Side-chain swaps in a minibinder against a LysR family regulator

The target is a LysR family transcriptional regulator from Methylicorpusculum, possibly a single domain of it. The binding site combines exposed strands near its C-terminus with a neighbouring, largely hydrophobic helical surface.

Target sequence: MKKLNYLIALARIGHFGRAAEACHISQPAFSSAIQNLEEELGVTLVLRGQRFMGLTPAGERILQRAQRLAADWESLKQEAATSAGQLSGSLRVGVIPTGVAVSPLLTEACLSDYPCMGFKLYSLSAELIISKLDAFELDFGLTYLEDPRLQGFNVLPLYREN

Starting binder sequence: PRRIFAIIFRPAPRAGRRDLLIILALYRAAARVLARRGDDDDDDDAERNFFRRRLRREFRDFLRRHR

The predicted pose of the binder on its target:
Amino acid sequence: MKKLNYLIALARIGHFGRAAEACHISQPAFSSAIQNLEEELGVTLVLRGQRFMGLTPAGERILQRAQRLAADWESLKQEAATSAGQLSGSLRVGVIPTGVAVSPLLTEACLSDYPCMGFKLYSLSAELIISKLDAFELDFGLTYLEDPRLQGFNVLPLYREN
Amino acid sequence: PRRIFAIIFRPAPRAGRRDLLIILALYRAAARVLARRGDDDDDDDAERNFFRRRLRREFRDFLRRHR
């Protein structure tokens, strides 16, 4: 799990030094951990030059699996910590700019059922919302239903915009 | 053509109990938003009923897939 979290941080931040700092270890230790992960899996995951240059195709596939595993681990920890009948924690929501004004109607309705829920709202393009949902960086999004990139996602319609 | 705002979320084939509570909360919130916005014009009753039925269908399909 630890090395997978390092790979996730590297992909999100795009910089070895900053990713190592976010993970609270030295850059040499961070780079070694990524190399050890590559050796353990038998594939090259990251492209390197003078700086982080992105992921290999195998790295992209492994990252997606690692993001799912990390999200499942967090979900397990939150399930273990959840009191009976009380939903808490913070949901990360991506909202297209034209939907920001409507967001309070949704969050207020949720809070009436679960007063201890929190929300973090991010104004993002529809493309970023979808990509961040796939990367487990958002819990849900608010966007236009007619976007063809939503194929395969679950949808709950809210209202028609003029 | 007019566009529809929606809540979207990942496929969750093995949703835990917390995930199901969150989705239920979102469904109830969506139903409230739909109910509030449908009272302004009688001409839109059929469209509102269509969206209400779609909302119910999407939630039912989610529950069936995720136990």

The 67-residue binder pairs its one strand with the target's strands through backbone hydrogen bonds. Its first helix covers the hydrophobic surface, and its second lies along target residues Asn154 to Arg160. All structures and outcomes here are computed predictions, so real binding may differ.

Each mutant is compared with the parent sequence, the best design up to that point, and only improvements are carried forward. Swapped residues belong to the binder, and the residues they contact belong to the target.

The first mutant changes Ala25 to Phe in the first helix, where alanine rests against target Tyr114. Predicted affinity decreases. The ring keeps Tyr114 and reaches Leu91, Cys110, Phe119 and Phe140, but the second helix loses contacts with target Asn154 and Val155. Accommodating the bulk may disturb the fit elsewhere.

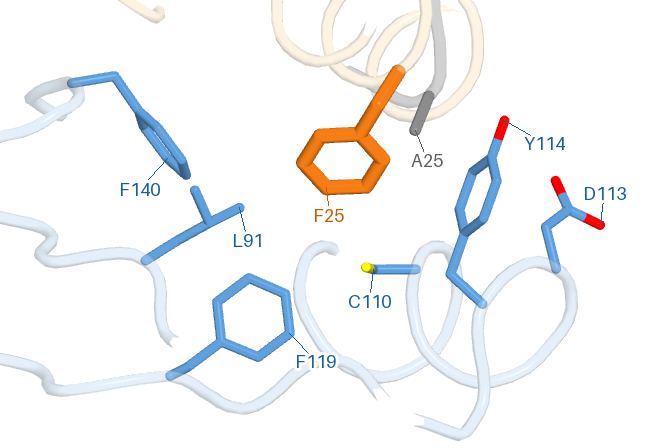
Ala25 to Phe near target Cys110, Tyr114 and Phe140, with the old side chain gray, the new one orange and target residues blue. The close-ups each come from a single predicted structure, whose polar contacts are dashed; the text counts only contacts that most of the models share.

Ala15 to Pro alters a loop residue with no stable target contact. The swap is predicted to be neutral. Proline also stays clear of the target, which probably explains the tolerance.

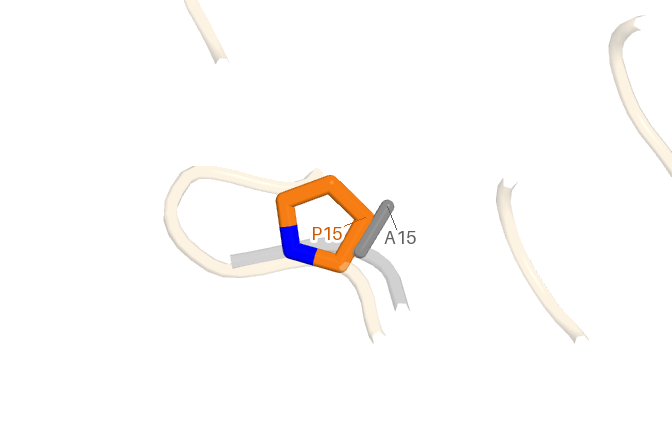
Ala15 to Pro, with no target residue near enough to show.

Val33 to Ile enlarges a first-helix residue that meets target Leu105 and Leu158. The modelled interaction is essentially unchanged. Isoleucine retains only Leu105, but a similar branched hydrophobic side chain apparently suffices.

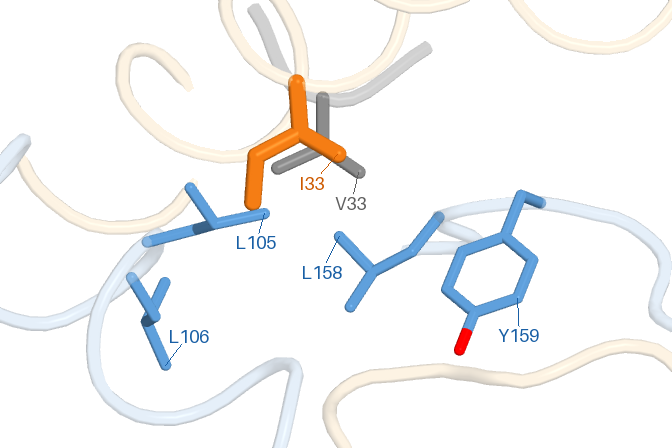
Val33 to Ile near target Leu105, Leu106 and Leu158.

In the strand, Phe5 to Val removes a ring that contacts target Ile96, Gly99, Thr143, Tyr144, Leu158 and Tyr159. This mutant is predicted to bind better and becomes the parent sequence. Valine preserves the backbone hydrogen bonds to Leu158 and Tyr159 and adds contact with Leu142. Beta-branched residues favor strands, and the smaller side chain may also fit more easily.

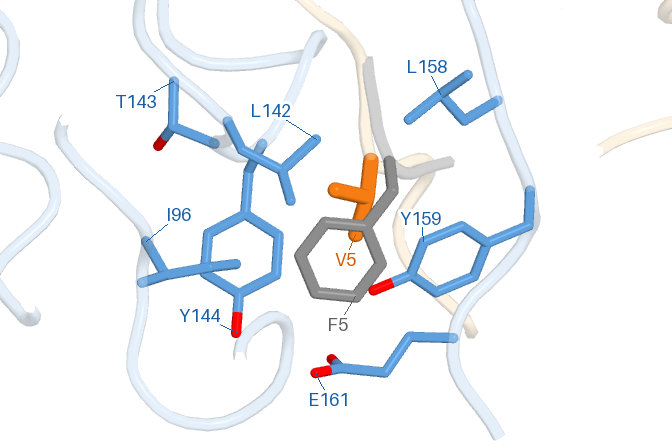
Phe5 to Val among target Ile96, Leu142, Tyr144 and Tyr159.

Gly38 to Tyr changes the loop after the first helix, where glycine has no lasting partner. Predicted affinity increases, and the swap is kept. Tyrosine lies against target Tyr159 and hydrogen-bonds to the backbone of Arg160, probably extending the interface from an unused position.

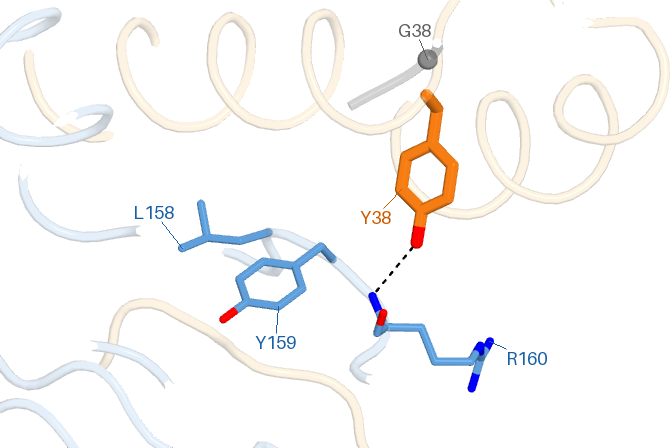
Gly38 to Tyr beside target Tyr159 and Arg160.

Leu26 to Tyr replaces a first-helix residue seated on target Phe140. The swap is predicted to be strongly deleterious. Tyrosine additionally reaches Leu106, Cys110 and Phe119, but the binder shifts and its Ile7 loses target Leu106. A large ring with a polar hydroxyl probably fits this hydrophobic patch poorly.

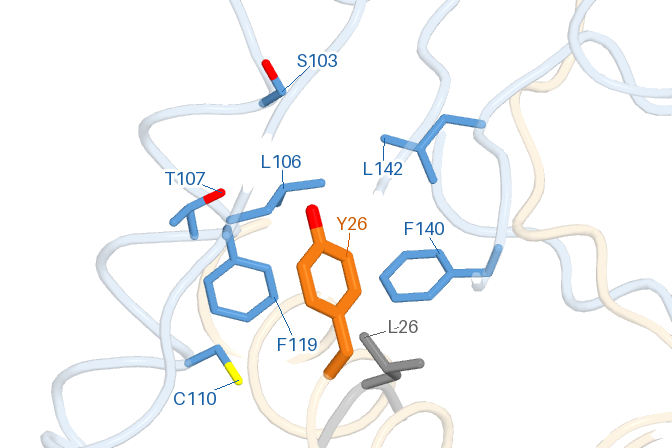
Leu26 to Tyr among target Leu106, Cys110, Phe119 and Phe140.

A double mutant in the first helix combines Arg17 to Gln with Leu34 to Ile. The arginine grazes target Glu79, Ala84 and Gly85, and the leucine only brushes Leu158. The modelled interaction gets stronger, and both swaps enter the parent sequence. Gln17 remains peripheral, while Ile34 and its binder neighbour Val33 settle against target Leu158. Closer packing is a plausible cause, although neither swap is tested alone.

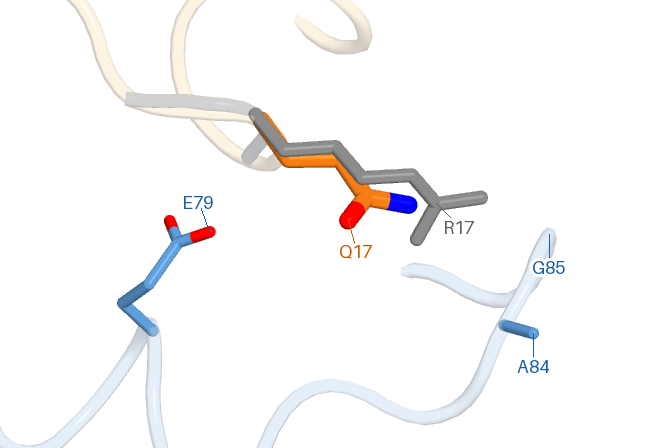
Arg17 to Gln near target Glu79, Ala84 and Gly85.

Arg3 to Pro and Ile4 to Thr come together at the start of the strand. Arginine hydrogen-bonds to target Tyr144 and forms a salt bridge with Glu161, while isoleucine contacts Leu145 and Arg160. The pair is predicted to be harmless. The salt bridge disappears and threonine gains a hydrogen bond to Glu146. Backbone pairing survives and may matter more here than the side chains.

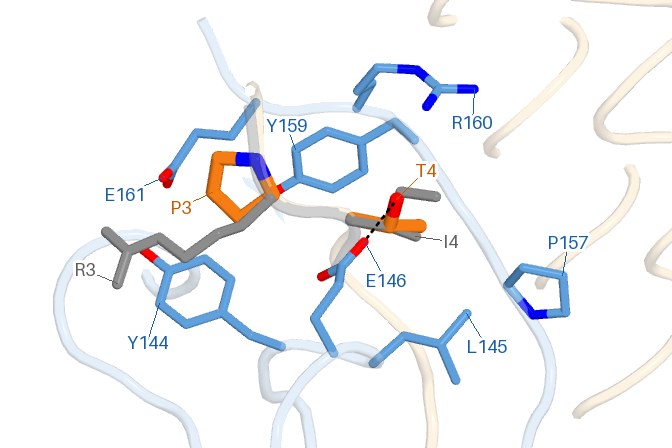
Arg3 to Pro and Ile4 to Thr near target Tyr144, Leu145, Glu146 and Glu161.

The next mutant carries Arg18 to Gln and Ala30 to Ile, both in the first helix. Arginine hydrogen-bonds to target Gln78 and the Ser88 backbone, and alanine lightly contacts Leu106, Pro157 and Leu158. Predicted affinity decreases sharply. Glutamine bonds to the Glu79 backbone instead, while isoleucine meets Leu156 and Leu158, both of which binder Ile7 loses. Either the lost hydrogen bonds or crowding of the strand could be responsible.

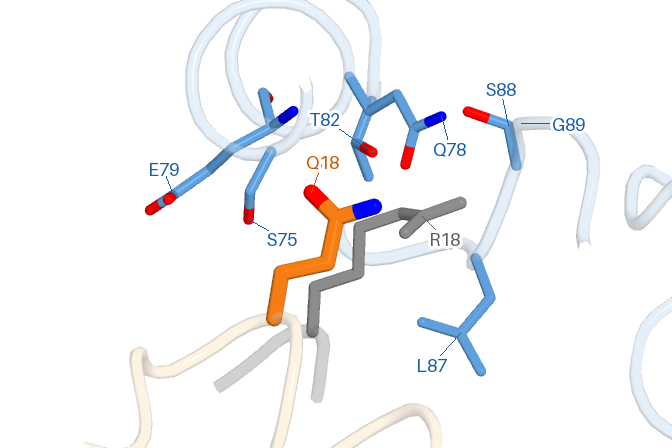
Arg18 to Gln near target Gln78, Glu79 and Ser88.

Ala30 to Pro changes only that alanine, which sits just within reach of target Leu106, Pro157 and Leu158. The mutant is predicted to bind much worse. Proline contacts Leu158, but binder Val33 no longer does. Lacking a backbone amide hydrogen, proline probably distorts the helix.

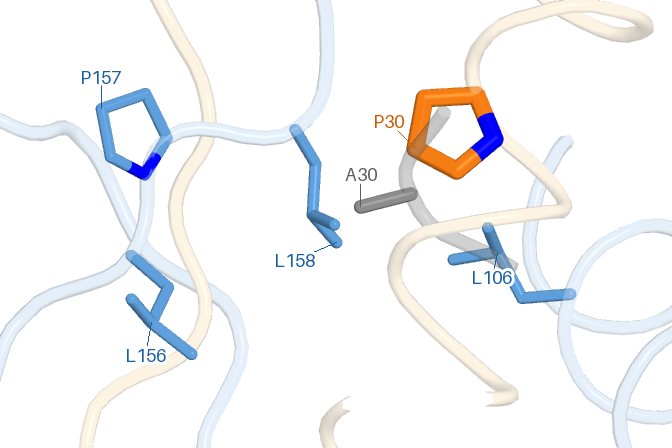
Ala30 to Pro near target Leu106, Pro157 and Leu158.

In the second helix, Glu47 to Gln neutralizes the salt-bridge partner of target Arg160. Predicted affinity stays about the same. Glutamine makes only glancing contact with Arg160, suggesting that the bridge contributes little, as is common for charge pairs exposed to water.

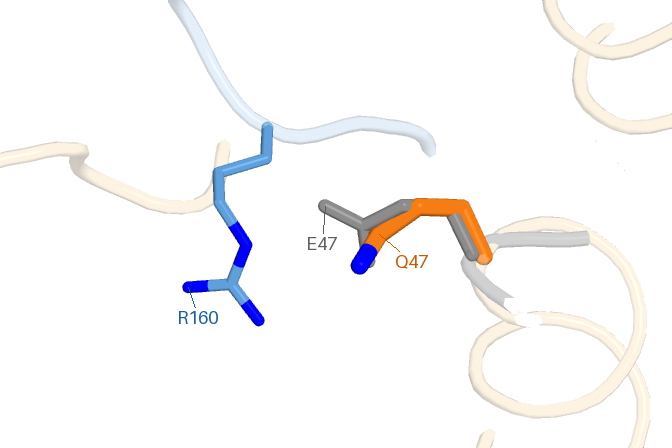
Glu47 to Gln beside target Arg160.

Ala30 to Met puts a flexible chain where alanine skims target Leu106, Pro157 and Leu158. The modelled interaction gets weaker. Methionine engages Leu156 and Leu158, while binder Ile7 loses Leu156 and binder Leu55 loses Pro157. Together with the earlier variants, this suggests that the position suits a small, helix-forming residue.

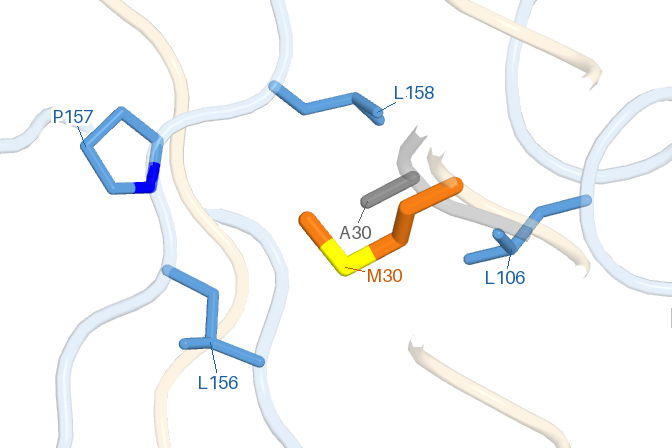
Ala30 to Met near target Leu156, Pro157 and Leu158.

Arg3 to Pro, now alone, replaces the loop side chain that bonds to target Tyr144 and Glu161. It is predicted to be neutral. Proline touches both residues and keeps the backbone hydrogen bond to Glu161, so the arginine's charge appears dispensable.

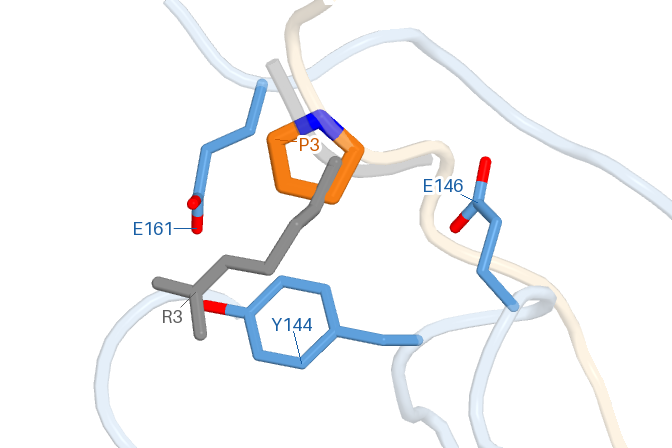
Arg3 to Pro near target Tyr144 and Glu161.

Arg2 to Tyr is paired with Val5 to Lys. The loop arginine contacts target Glu161, Asn162 and the like-charged Arg160, and the strand valine contacts Leu142, Tyr144 and Tyr159. The mutant is predicted to bind about as well as the parent sequence. Tyrosine moves to Tyr144 and Glu146 through Pro148. Lysine keeps the strand pairing, bonds to the Thr98 backbone and forms a salt bridge with Glu161 as binder Arg3 loses its own. These gains and losses may cancel.

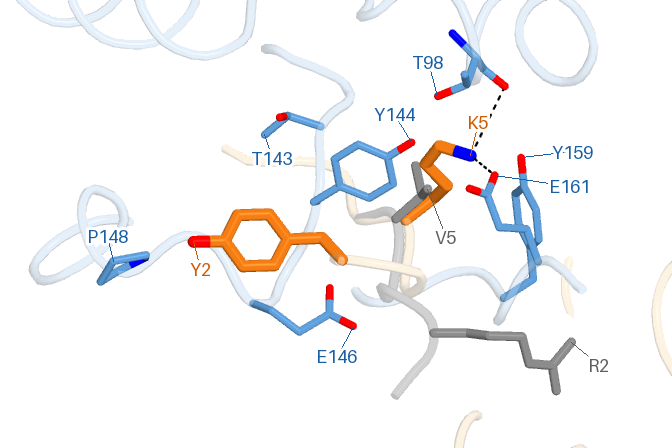
Arg2 to Tyr and Val5 to Lys near target Thr98, Tyr144, Pro148 and Glu161.

Arg32 to Val and His66 to Tyr alter one residue in each helix. Arginine leans on target Ala109, and histidine scarcely reaches Asn154. The combination is predicted to be harmless. Valine keeps the Ala109 contact and tyrosine finds no stable partner, consistent with minor roles for both original side chains.

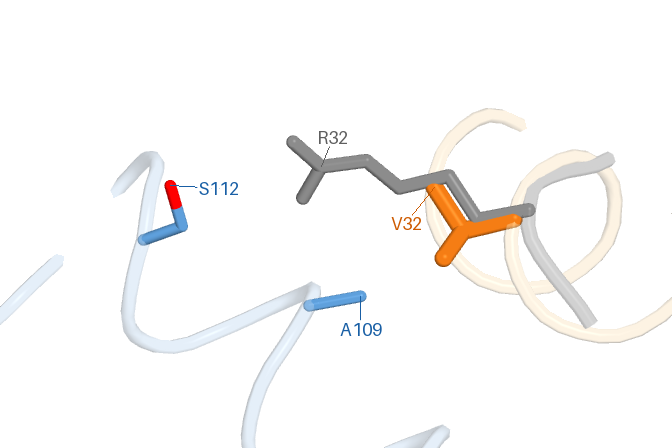
Arg32 to Val near target Ala109 and Ser112.

Val33 to Asn introduces an amide where valine meets target Leu105, Leu106 and Leu158. The swap is predicted to be very harmful. Asparagine only brushes Leu105 and Ala109, and binder Ile7 loses target Leu106. Since isoleucine is tolerated here, the likely cause is a polar group facing a leucine cluster.

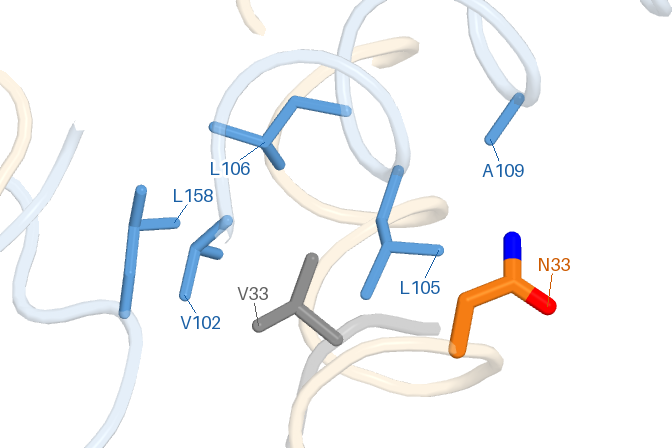
Val33 to Asn among target Leu105, Leu106, Ala109 and Leu158.

Val5 to Ile and Ile8 to Val both lie in the strand. The original valine touches target Leu142, Tyr144 and Tyr159, and the isoleucine touches Leu133, Thr143, Leu150, Phe153 and Val155. Predicted affinity is little changed. Ile5 gives up Leu142, and Val8 gives up Leu133 and Phe153 while resting on Gly141. Both remain beta-branched and keep their backbone hydrogen bonds, which probably preserves the fit.

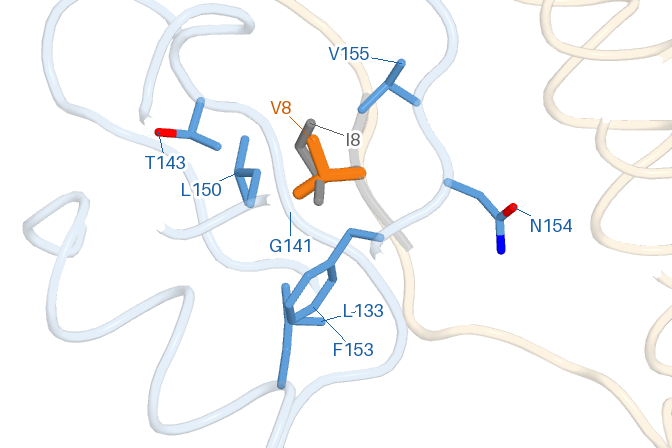
Ile8 to Val near target Leu133, Thr143, Leu150 and Val155.

The best design carries Phe5 to Val, Arg17 to Gln, Leu34 to Ile and Gly38 to Tyr. It is predicted to bind far better than the starting binder, and its interface is modelled with confidence.

Final binder sequence: PRRIVAIIFRPAPRAGQRDLLIILALYRAAARVIARRYDDDDDDDAERNFFRRRLRREFRDFLRRHR

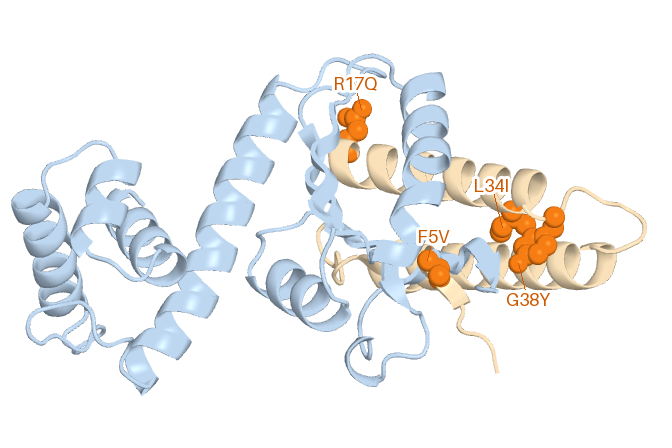
The final complex, with the target pale blue, the binder pale orange and the changed side chains as orange spheres.

Against this target, the predictions favor a binder strand, residues 4 to 9, that is anchored by backbone hydrogen bonds and presents hydrophobic side chains such as Ile7, Ile8 and Phe9. Valine is preferred to phenylalanine at position 5, where isoleucine and lysine are also tolerated within double mutants. In the first helix, they favor aliphatic residues, with Leu26 against target Phe140 and Val33 and Ile34 against the target's leucines. A tyrosine at binder position 38 extends the interface over target Tyr159 and Arg160. Binder Arg18 is reasonable to retain, though its contribution is not isolated, whereas the salt bridges from binder Arg3 and Glu47 appear optional.

The predictions disfavor aromatic bulk at binder positions 25 and 26, proline or larger side chains in place of Ala30, and a polar residue at position 33. In this closely fitted region, a side chain that gains contacts of its own often costs other binder residues theirs.